The target is a FAS1-like dehydratase domain-containing protein from Propionibacteriaceae.

Target sequence: MPISSEHVGRSYPPSAPYQVTAGKIAEFAAALGEDVAAHPDQAPPTFGVLLAGWQALFDDAELGLSLRRTMHTEQKFSYRRPLRAGDEVVATTTIAGVRVRGQVDMITVESSLDSTQGEHLGTVTASLFHTRPAPEALSDREDADE

Starting minibinder sequence: QDFRLTGYPDPDTRDIIVEVTGPKLSRDDAEQAFLVAARLANRLKERAAEDGSWDDREAIIRFRD

In silico complex, binder last:
Amino acid sequence: MPISSEHVGRSYPPSAPYQVTAGKIAEFAAALGEDVAAHPDQAPPTFGVLLAGWQALFDDAELGLSLRRTMHTEQKFSYRRPLRAGDEVVATTTIAGVRVRGQVDMITVESSLDSTQGEHLGTVTASLFHTRPAPEALSDREDADE
Amino acid sequence: QDFRLTGYPDPDTRDIIVEVTGPKLSRDDAEQAFLVAARLANRLKERAAEDGSWDDREAIIRFRD
């Protein structure tokens, strides 16, 4: 069952709580080649990539997706406030959009970020292009010269 | 693998956009491009606040051929 617009609205179980700490913020900054700036307890906007839950779609066998055929074409970050050291964050991931164009599936995946205290923190959104494998039966018949 | 970064505010929404432009990258090169793009996005977002406060505009990293 390949992914299609019928899967829009499918939601996955909330993640285990992710503990935001000053240590993880510093690690992320170091990976980017940055110093921890004036706000060592405040995660930079792109920190939310660590919380994005779009990989859950690849564990969903019903969708027929393959990581090898997938390009991460866009990553969007929208926050009500910055994530801070001390936050315990749960991500709830939903298929927000699917458009099929030829052999390409254009997939929008939203992960809603909520604290374990009930505060909505924001949303991180991934856009993926998944390329389907070539249709084997049609290719064989149409390319045969006999 | 060569790529370019272009950072700009969206003229309509004022969201902070960082585009990564270049030929199709291997997965490892795409991860490196993402890290460089994330650094630029963070710096542009910080500059947009202008007074050190949190700016609620979205940040977007976008890959293009």
């Amino acid at each position: 069952m390949p992914i299609s617009s019928e899967h829009v609205g499918r939601s996955y179980p909330p993640s285990a709580p992710y503990q935001v700490t000053a240590g993880k913020i510093a690690e992320f900054a170091a990976a980017l080649g940055e110093d921890v700036a004036a706000h060592p307890d405040q995660a930079p906007p792109t920190f939310g990539v660590l919380l994005a839950g779009w990989q859950a779609l690849f564990d969903d066998a019903e969708l027929g997706l393959s990581l090898r055929r997938t390009m991460h074409t866009e990553q969007k970050f929208s926050y009500r406030r910055p994530l801070r050291a001390g936050d315990e964050v749960v991500a709830t991931t939903t298929i927000a959009g699917v458009r099929v164009r030829g052999q390409v599936d254009m997939i929008t995946v939203e992960s809603s970020l909520d604290s374990t205290q009930g505060e909505h923190l924001g949303t991180v959104t991934a856009s993926l292009f998944h390329t389907r494998p070539a249709p084997e039966a049609l290719s064989d018949r149409e390319d045969a010269d006999e | 693998q060569d790529f370019r970064l272009t950072g700009y505010p969206d003229p309509d929404t004022r969201d902070i956009i960082v585009e990564v432009t270049g030929p199709k990258l291997s997965r490892d090169d795409a991860e490196q491009a993402f890290l460089v793009a994330a650094r630029l996005a963070n710096r542009l977002k910080e500059r947009a606040a202008e007074d050190g406060s949190w700016d609620d505009r979205e940040a977007i990293i976008r890959f293009r051929d």

All structures and binding effects described here are predicted by computation, not measured at the bench.

## Round 1

If we introduce R39→N, A41→H and F63→T into the binder, what we see is far looser predicted binding. In the starting design, R39 on helix 1 hydrogen-bonds to the backbone of target L32 and G33, A41 grazes target T46, and F63 on strand 3 rests on target T73 and pairs with its backbone. The variant has no reliable pose. Crowding at 41 or losing the ring at 63 could be responsible, but the effects cannot be separated. The starting sequence remains the working design.

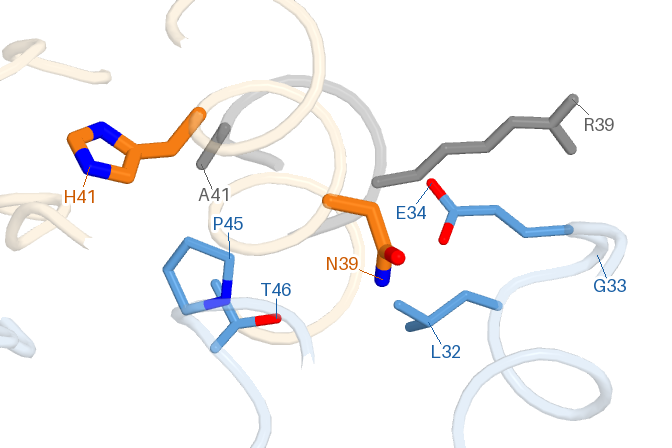
R39→N and A41→H overlaid on the earlier pose near target L32, G33, E34 and T46, with old side chains gray, new ones orange and target residues blue. Dashes in these pictures mark polar contacts in a single prediction; some don't hold up in repeat predictions, and the text doesn't count them.

## Round 2

With N42→S and I61→S installed, the binder is predicted to be far inferior. Binder N42 nestles against target P44, P45 and T46, hydrogen-bonding to both the backbone and side chain of T46, while binder I61 pairs with the backbone of target Q75. The variant cannot be placed with confidence. Serine may be too short to replace the amide at 42, and it favors a strand less than isoleucine does. Both mutations are dropped.

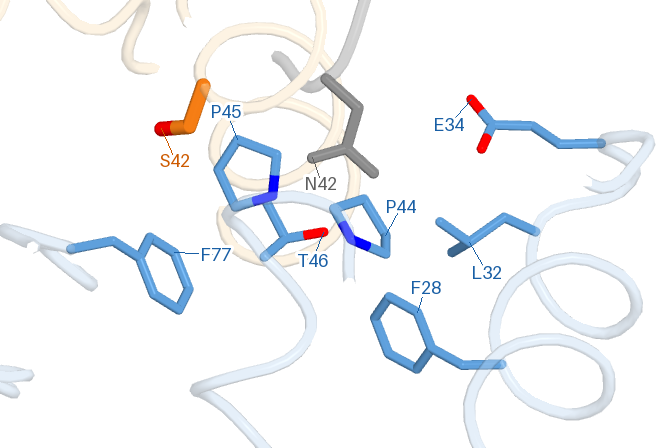
N42→S overlaid on the earlier pose beside target P44, P45 and T46.

## Round 3

Taken together, I60→V and I61→W appear to strongly disfavor predicted binding. Binder I60 lies across target E74 and K76, next to the backbone bond from I61 to target Q75. No dependable complex emerges for the variant. Valine removes only one carbon, so the likelier problem is a bulky tryptophan disturbing the strand pairing. The working design is unchanged.

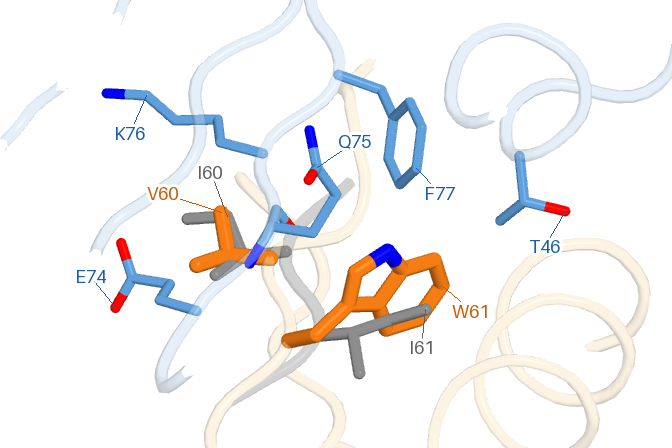
I61→W and I60→V overlaid on the earlier pose along target E74, Q75, K76 and F77.

## Round 4

If we introduce N42→A and F63→V, modelled binding becomes much looser. Alanine cannot make the side-chain hydrogen bonds that N42 offers target T46, and valine has less surface than F63 to lay against target T73. Without a trustworthy pose, either explanation is an inference, though both positions have now appeared twice in large setbacks. Neither mutation is kept.

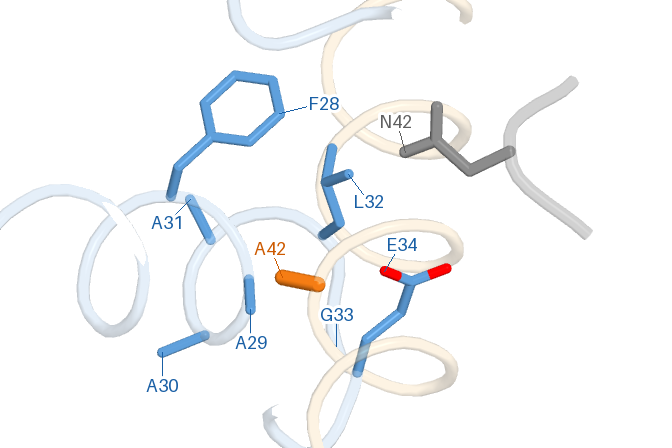
N42→A overlaid on the earlier pose, with target F28 through E34 drawn.

## Round 5

With L35→F and A41→K installed, we expect a much poorer binder. Before the change, L35 touches target L32 and A41 only skims target T46; afterward, the binder's placement is uncertain. Both larger residues tried at 41 accompany a collapse, which suggests little room there, although the ring at 35 may also interfere. We discard the pair.

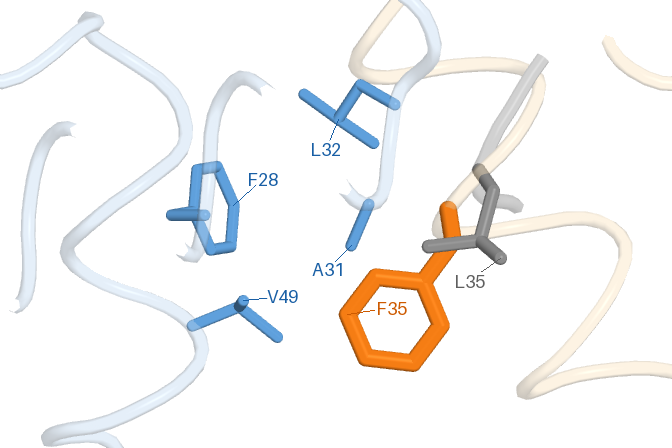
L35→F near target F28, A31, L32 and V49.

## Round 6

As a pair, E46→R and A59→M appear to favor binding in the prediction. Binder E46 has no stable partner, whereas R46 forms a salt bridge with target E34. M59 keeps alanine's packing and backbone bond with target F77 and also reaches target P45. Complementary charge and added nonpolar surface may both help, even as binder R39 loses its packing against target E34, and N42 against target P44. Both mutations enter the working design.

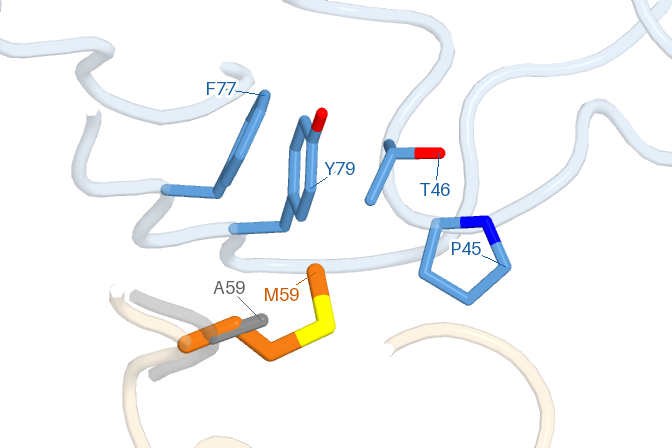
A59→M among target P45, T46, F77 and Y79.

## Round 7

If we introduce A30→R and A38→L, what we see is tighter predicted binding. Unlike A30, R30 engages the target, lying against M71 and hydrogen-bonding to the H72 backbone. L38 retains alanine's contacts with target L32 and T46 and extends to F77, plausibly filling hydrophobic space. Elsewhere, binder R27 gains a bond to the target R68 backbone, while F34 and R39 pick up target H72 and E34 respectively. The mutations share the credit, and both are carried forward.

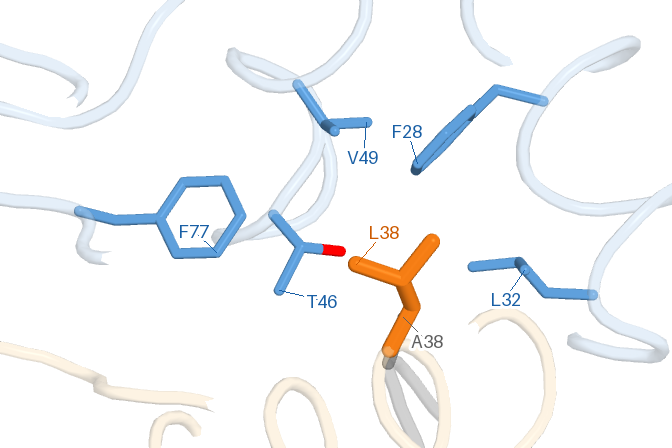
A38→L among target F28, L32, T46, V49 and F77.

## Round 8

With L38→Q, I60→L and I61→F installed, the binder is computed to be far inferior. Glutamine puts a polar amide where L38 meets target L32, T46 and F77, a largely nonpolar patch. The other mutations reshape the strand that runs along target E74 to K76. There is no credible new pose to inspect, but burying the amide and adding a ring at 61 are both plausible costs. None of these is kept.

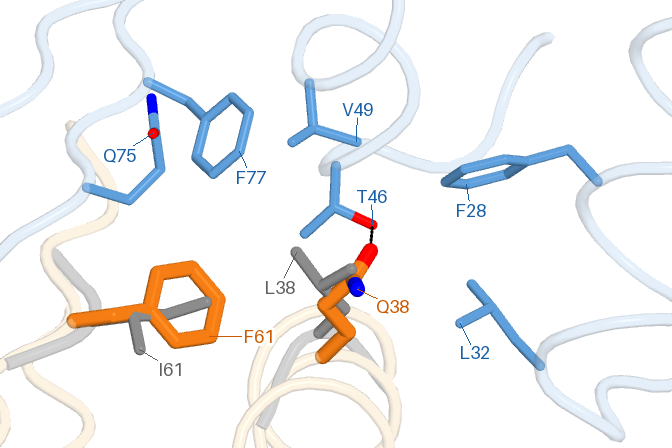
L38→Q and I61→F near target L32, T46, Q75 and F77.

## Round 9

Taken together, F34→W and R39→H appear binding-neutral in the model. W34 keeps phenylalanine's contacts with target H72 and Q75 but loses V49, and binder L38 slips off target F77. H39 still lies against target E34 and hydrogen-bonds to it, replacing arginine's bond to the target G33 backbone. One aromatic ring and one polar contact seem to substitute for another. The working design keeps F34 and R39.

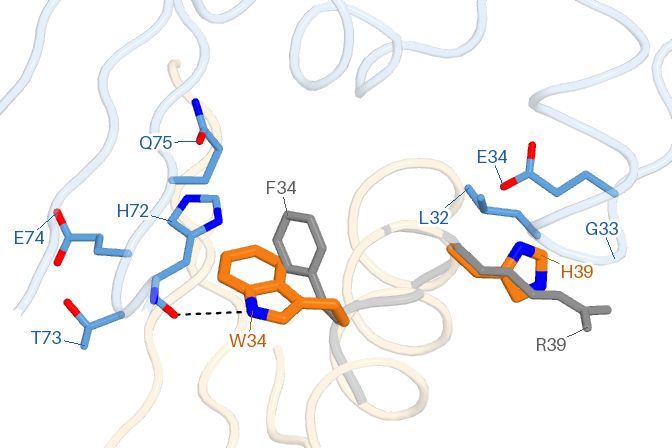
F34→W and R39→H with target G33, E34, H72 and Q75.

## Round 10

If we introduce F34→L and M59→V, predicted binding loosens. Binder F34 spans target V49, H72 and Q75, but L34 only brushes H72. In the working design, M59 reaches target P45, T46, F77 and Y79; valine retains just the packing and backbone bond with F77. Both smaller side chains cover less of the target, which probably explains the decline. Neither is adopted.

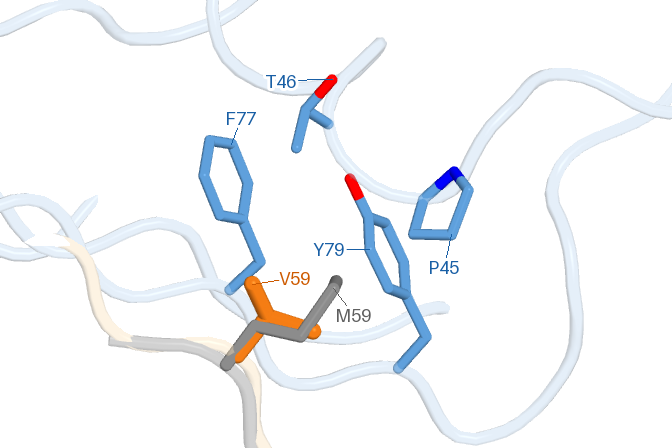
M59→V beside target P45, T46, F77 and Y79.

## Round 11

With L38→W, R46→I and I60→S installed, the model gives a much weaker binder. Tryptophan may overfill the space between target L32, T46 and F77 that accommodates leucine. Isoleucine cannot keep the salt bridge to target E34, and serine offers little to lay across target E74 and K76. The variant finds no convincing pose, so the blame stays unassigned and the working design stands.

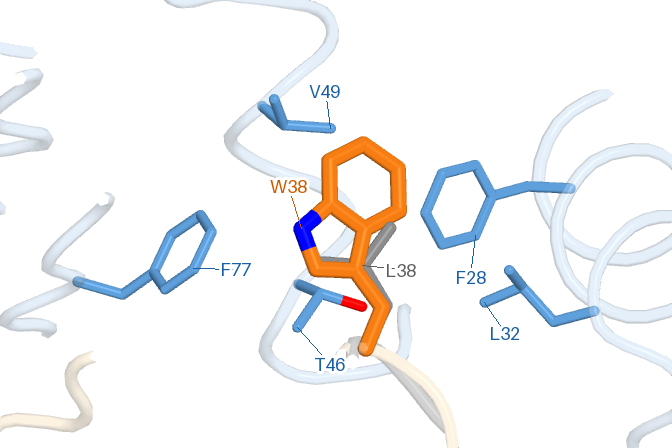
L38→W among target F28, L32, T46, V49 and F77.

## Round 12

In combination, L35→I and E58→R appear to leave predicted binding about level. I35 touches target L32 as leucine does. R58 stays against target S78 but replaces a salt bridge to target K76 with two nearby positive charges. Meanwhile, binder R39 shifts its hydrogen bond from the backbone of target G33 to that of L32. The contacts do not explain why the charge reversal costs so little. We retain L35 and E58.

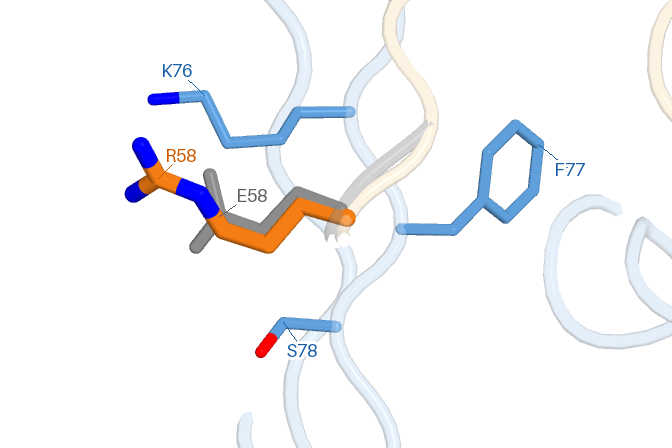
E58→R next to target K76, F77 and S78.

## Round 13

If we introduce K45→M, D55→S and M59→I, we see tighter computed binding. M45 keeps lysine's contact with target P45 using an uncharged side chain, which may suit the proline ring better. S55 settles against target R80, whereas D55 has no lasting contact. I59 gives up target T46 and Y79 but holds P45 and F77, and its branched shape may stabilize the strand. Binder W54 gains target P45 and loses R81, and binder R39 loses its bond to target G33. No single cause is isolated, and all three mutations join the working design.

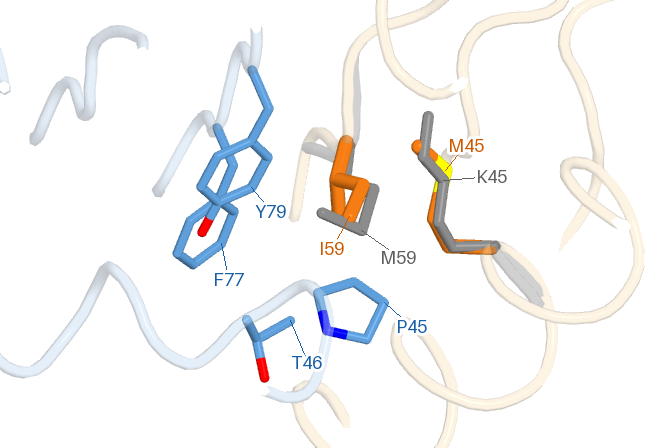
M59→I and K45→M around target P45, T46, F77 and Y79.

## Round 14

With V20→I, R39→K and I60→V installed, the binder is predicted to be about equivalent. Position 20, on strand 2, makes no consistent target contact either way. K39 keeps arginine's contacts with target L32 and E34 and adds a bond to the G33 backbone. V60 still spans target E74 and K76, which supports I61→W as the problem in round 3. Binder F63 gains packing with target H72, while E58 loses packing with target K76. Nothing is carried forward.

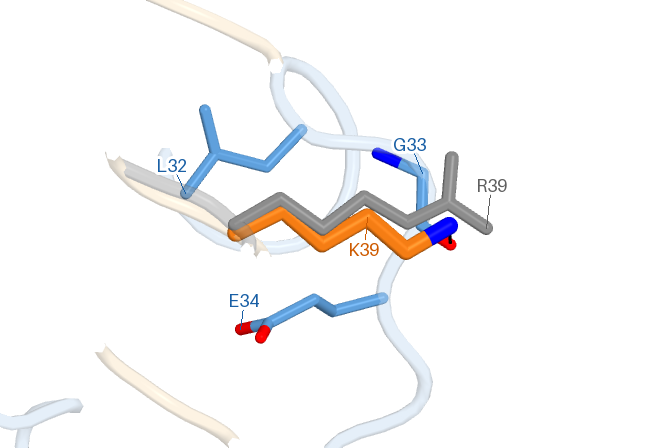
R39→K beside target L32, G33 and E34.

## Round 15

Taken as a pair, L35→K and R39→K appear neutral for modelled binding. K35 still touches target L32, presumably because lysine's hydrocarbon stem can stand in for leucine. K39 again preserves arginine's packing and adds the bond to the target G33 backbone, with no net benefit evident. The working design stays as it is.

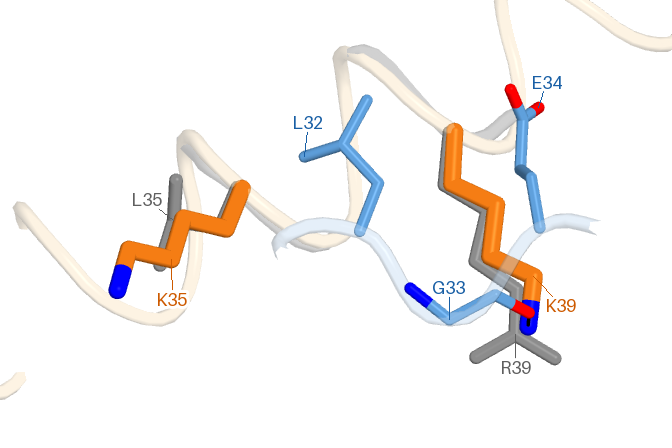
R39→K and L35→K near target L32, G33 and E34.

## Round 16

If we introduce R39→K and A48→V, predicted binding holds steady. K39 repeats its contacts with target L32, G33 and E34, and neither alanine nor valine at 48 engages the target consistently. Binder R46 loses its packing against target P45. These shifts seem either minor or offsetting, and neither mutation is retained.

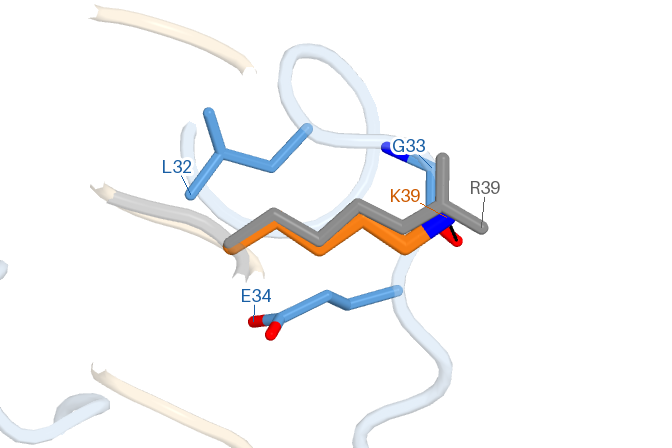
R39→K with target L32, G33 and E34.

## Round 17

With F34→W, R46→Q and I60→L installed, we expect a comparable binder. W34 loses target V49 but keeps H72 and Q75, adding contact with E74 and a bond to the H72 backbone. Q46 stays on target P45 without the salt bridge to E34, and L60 keeps target E74 but not K76. Binder L38, E58 and I59 also lose packing with target F77, K76 and P45 respectively. Tryptophan's gains may balance these losses, or the lost contacts may matter little. The working design is unchanged.

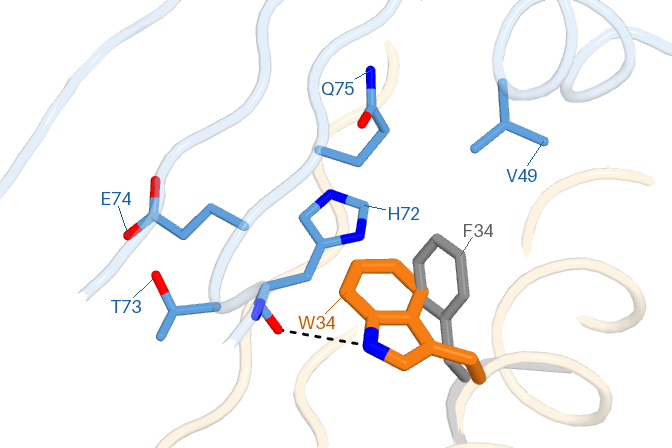
F34→W near target V49, H72, E74 and Q75.

## Round 18

Taken together, Q32→A and R39→K appear to make little difference to predicted binding. Binder position 32 has no persistent target contact before or after. K39 once more matches arginine against target L32 and E34 and adds the G33 backbone bond, suggesting that the two residues are interchangeable here. Neither mutation is adopted.

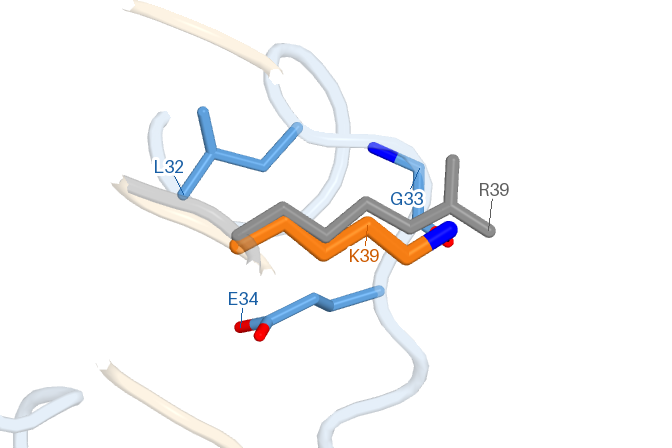
R39→K alongside target L32, G33 and E34.

## The final design

The best design is the one from round 13, which is predicted to bind far better than the start and has a confidently modelled interface. It carries A30→R, A38→L, K45→M, E46→R, D55→S and A59→I.

Final sequence: QDFRLTGYPDPDTRDIIVEVTGPKLSRDDREQAFLVALRLANRLMRRAAEDGSWSDREIIIRFRD

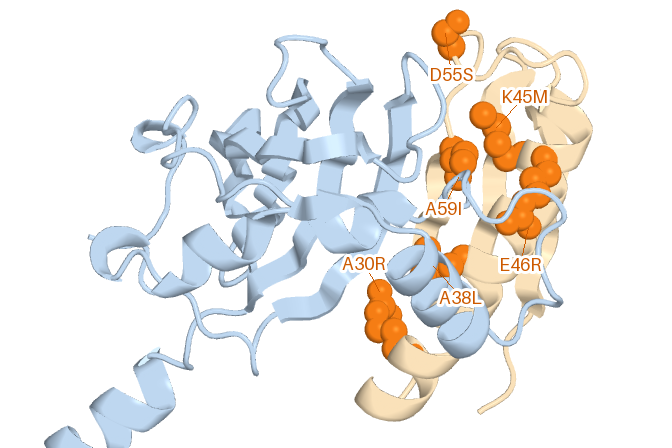
The whole final complex, with the target pale blue, the binder pale orange and side chains that differ from the start as orange spheres.

## What this target wants

The predictions favor a binder that pairs a strand with the target and packs a helix beside it. Binder I59, I61 and F63 make backbone bonds to target F77, Q75 and T73. Position 59 does best with a nonpolar side chain long enough to reach target P45, such as isoleucine or methionine. Nearby, binder W54 covers target P45, Y79 and P82, though no mutation tests it.

On the helix, the favored pattern is an aromatic ring at 34 against target H72 and Q75, leucine at 38 between target L32, T46 and F77, and asparagine at 42 bonding to target T46. Binder R30, M45, R46 and the loop residue S55 each arrive with a predicted gain, facing target H72, P45, E34 and R80 respectively. Binder positions 35, 39, 58 and 60 are more forgiving, accepting isoleucine or lysine at 35, lysine or histidine at 39, arginine at 58, and valine or leucine at 60.

The predictions argue against enlarging A41, shortening N42, replacing I61, removing the ring at 34 or 63, or putting a polar or very bulky residue at 38. Every mutation is tested alongside others, so these preferences are inferred from combinations.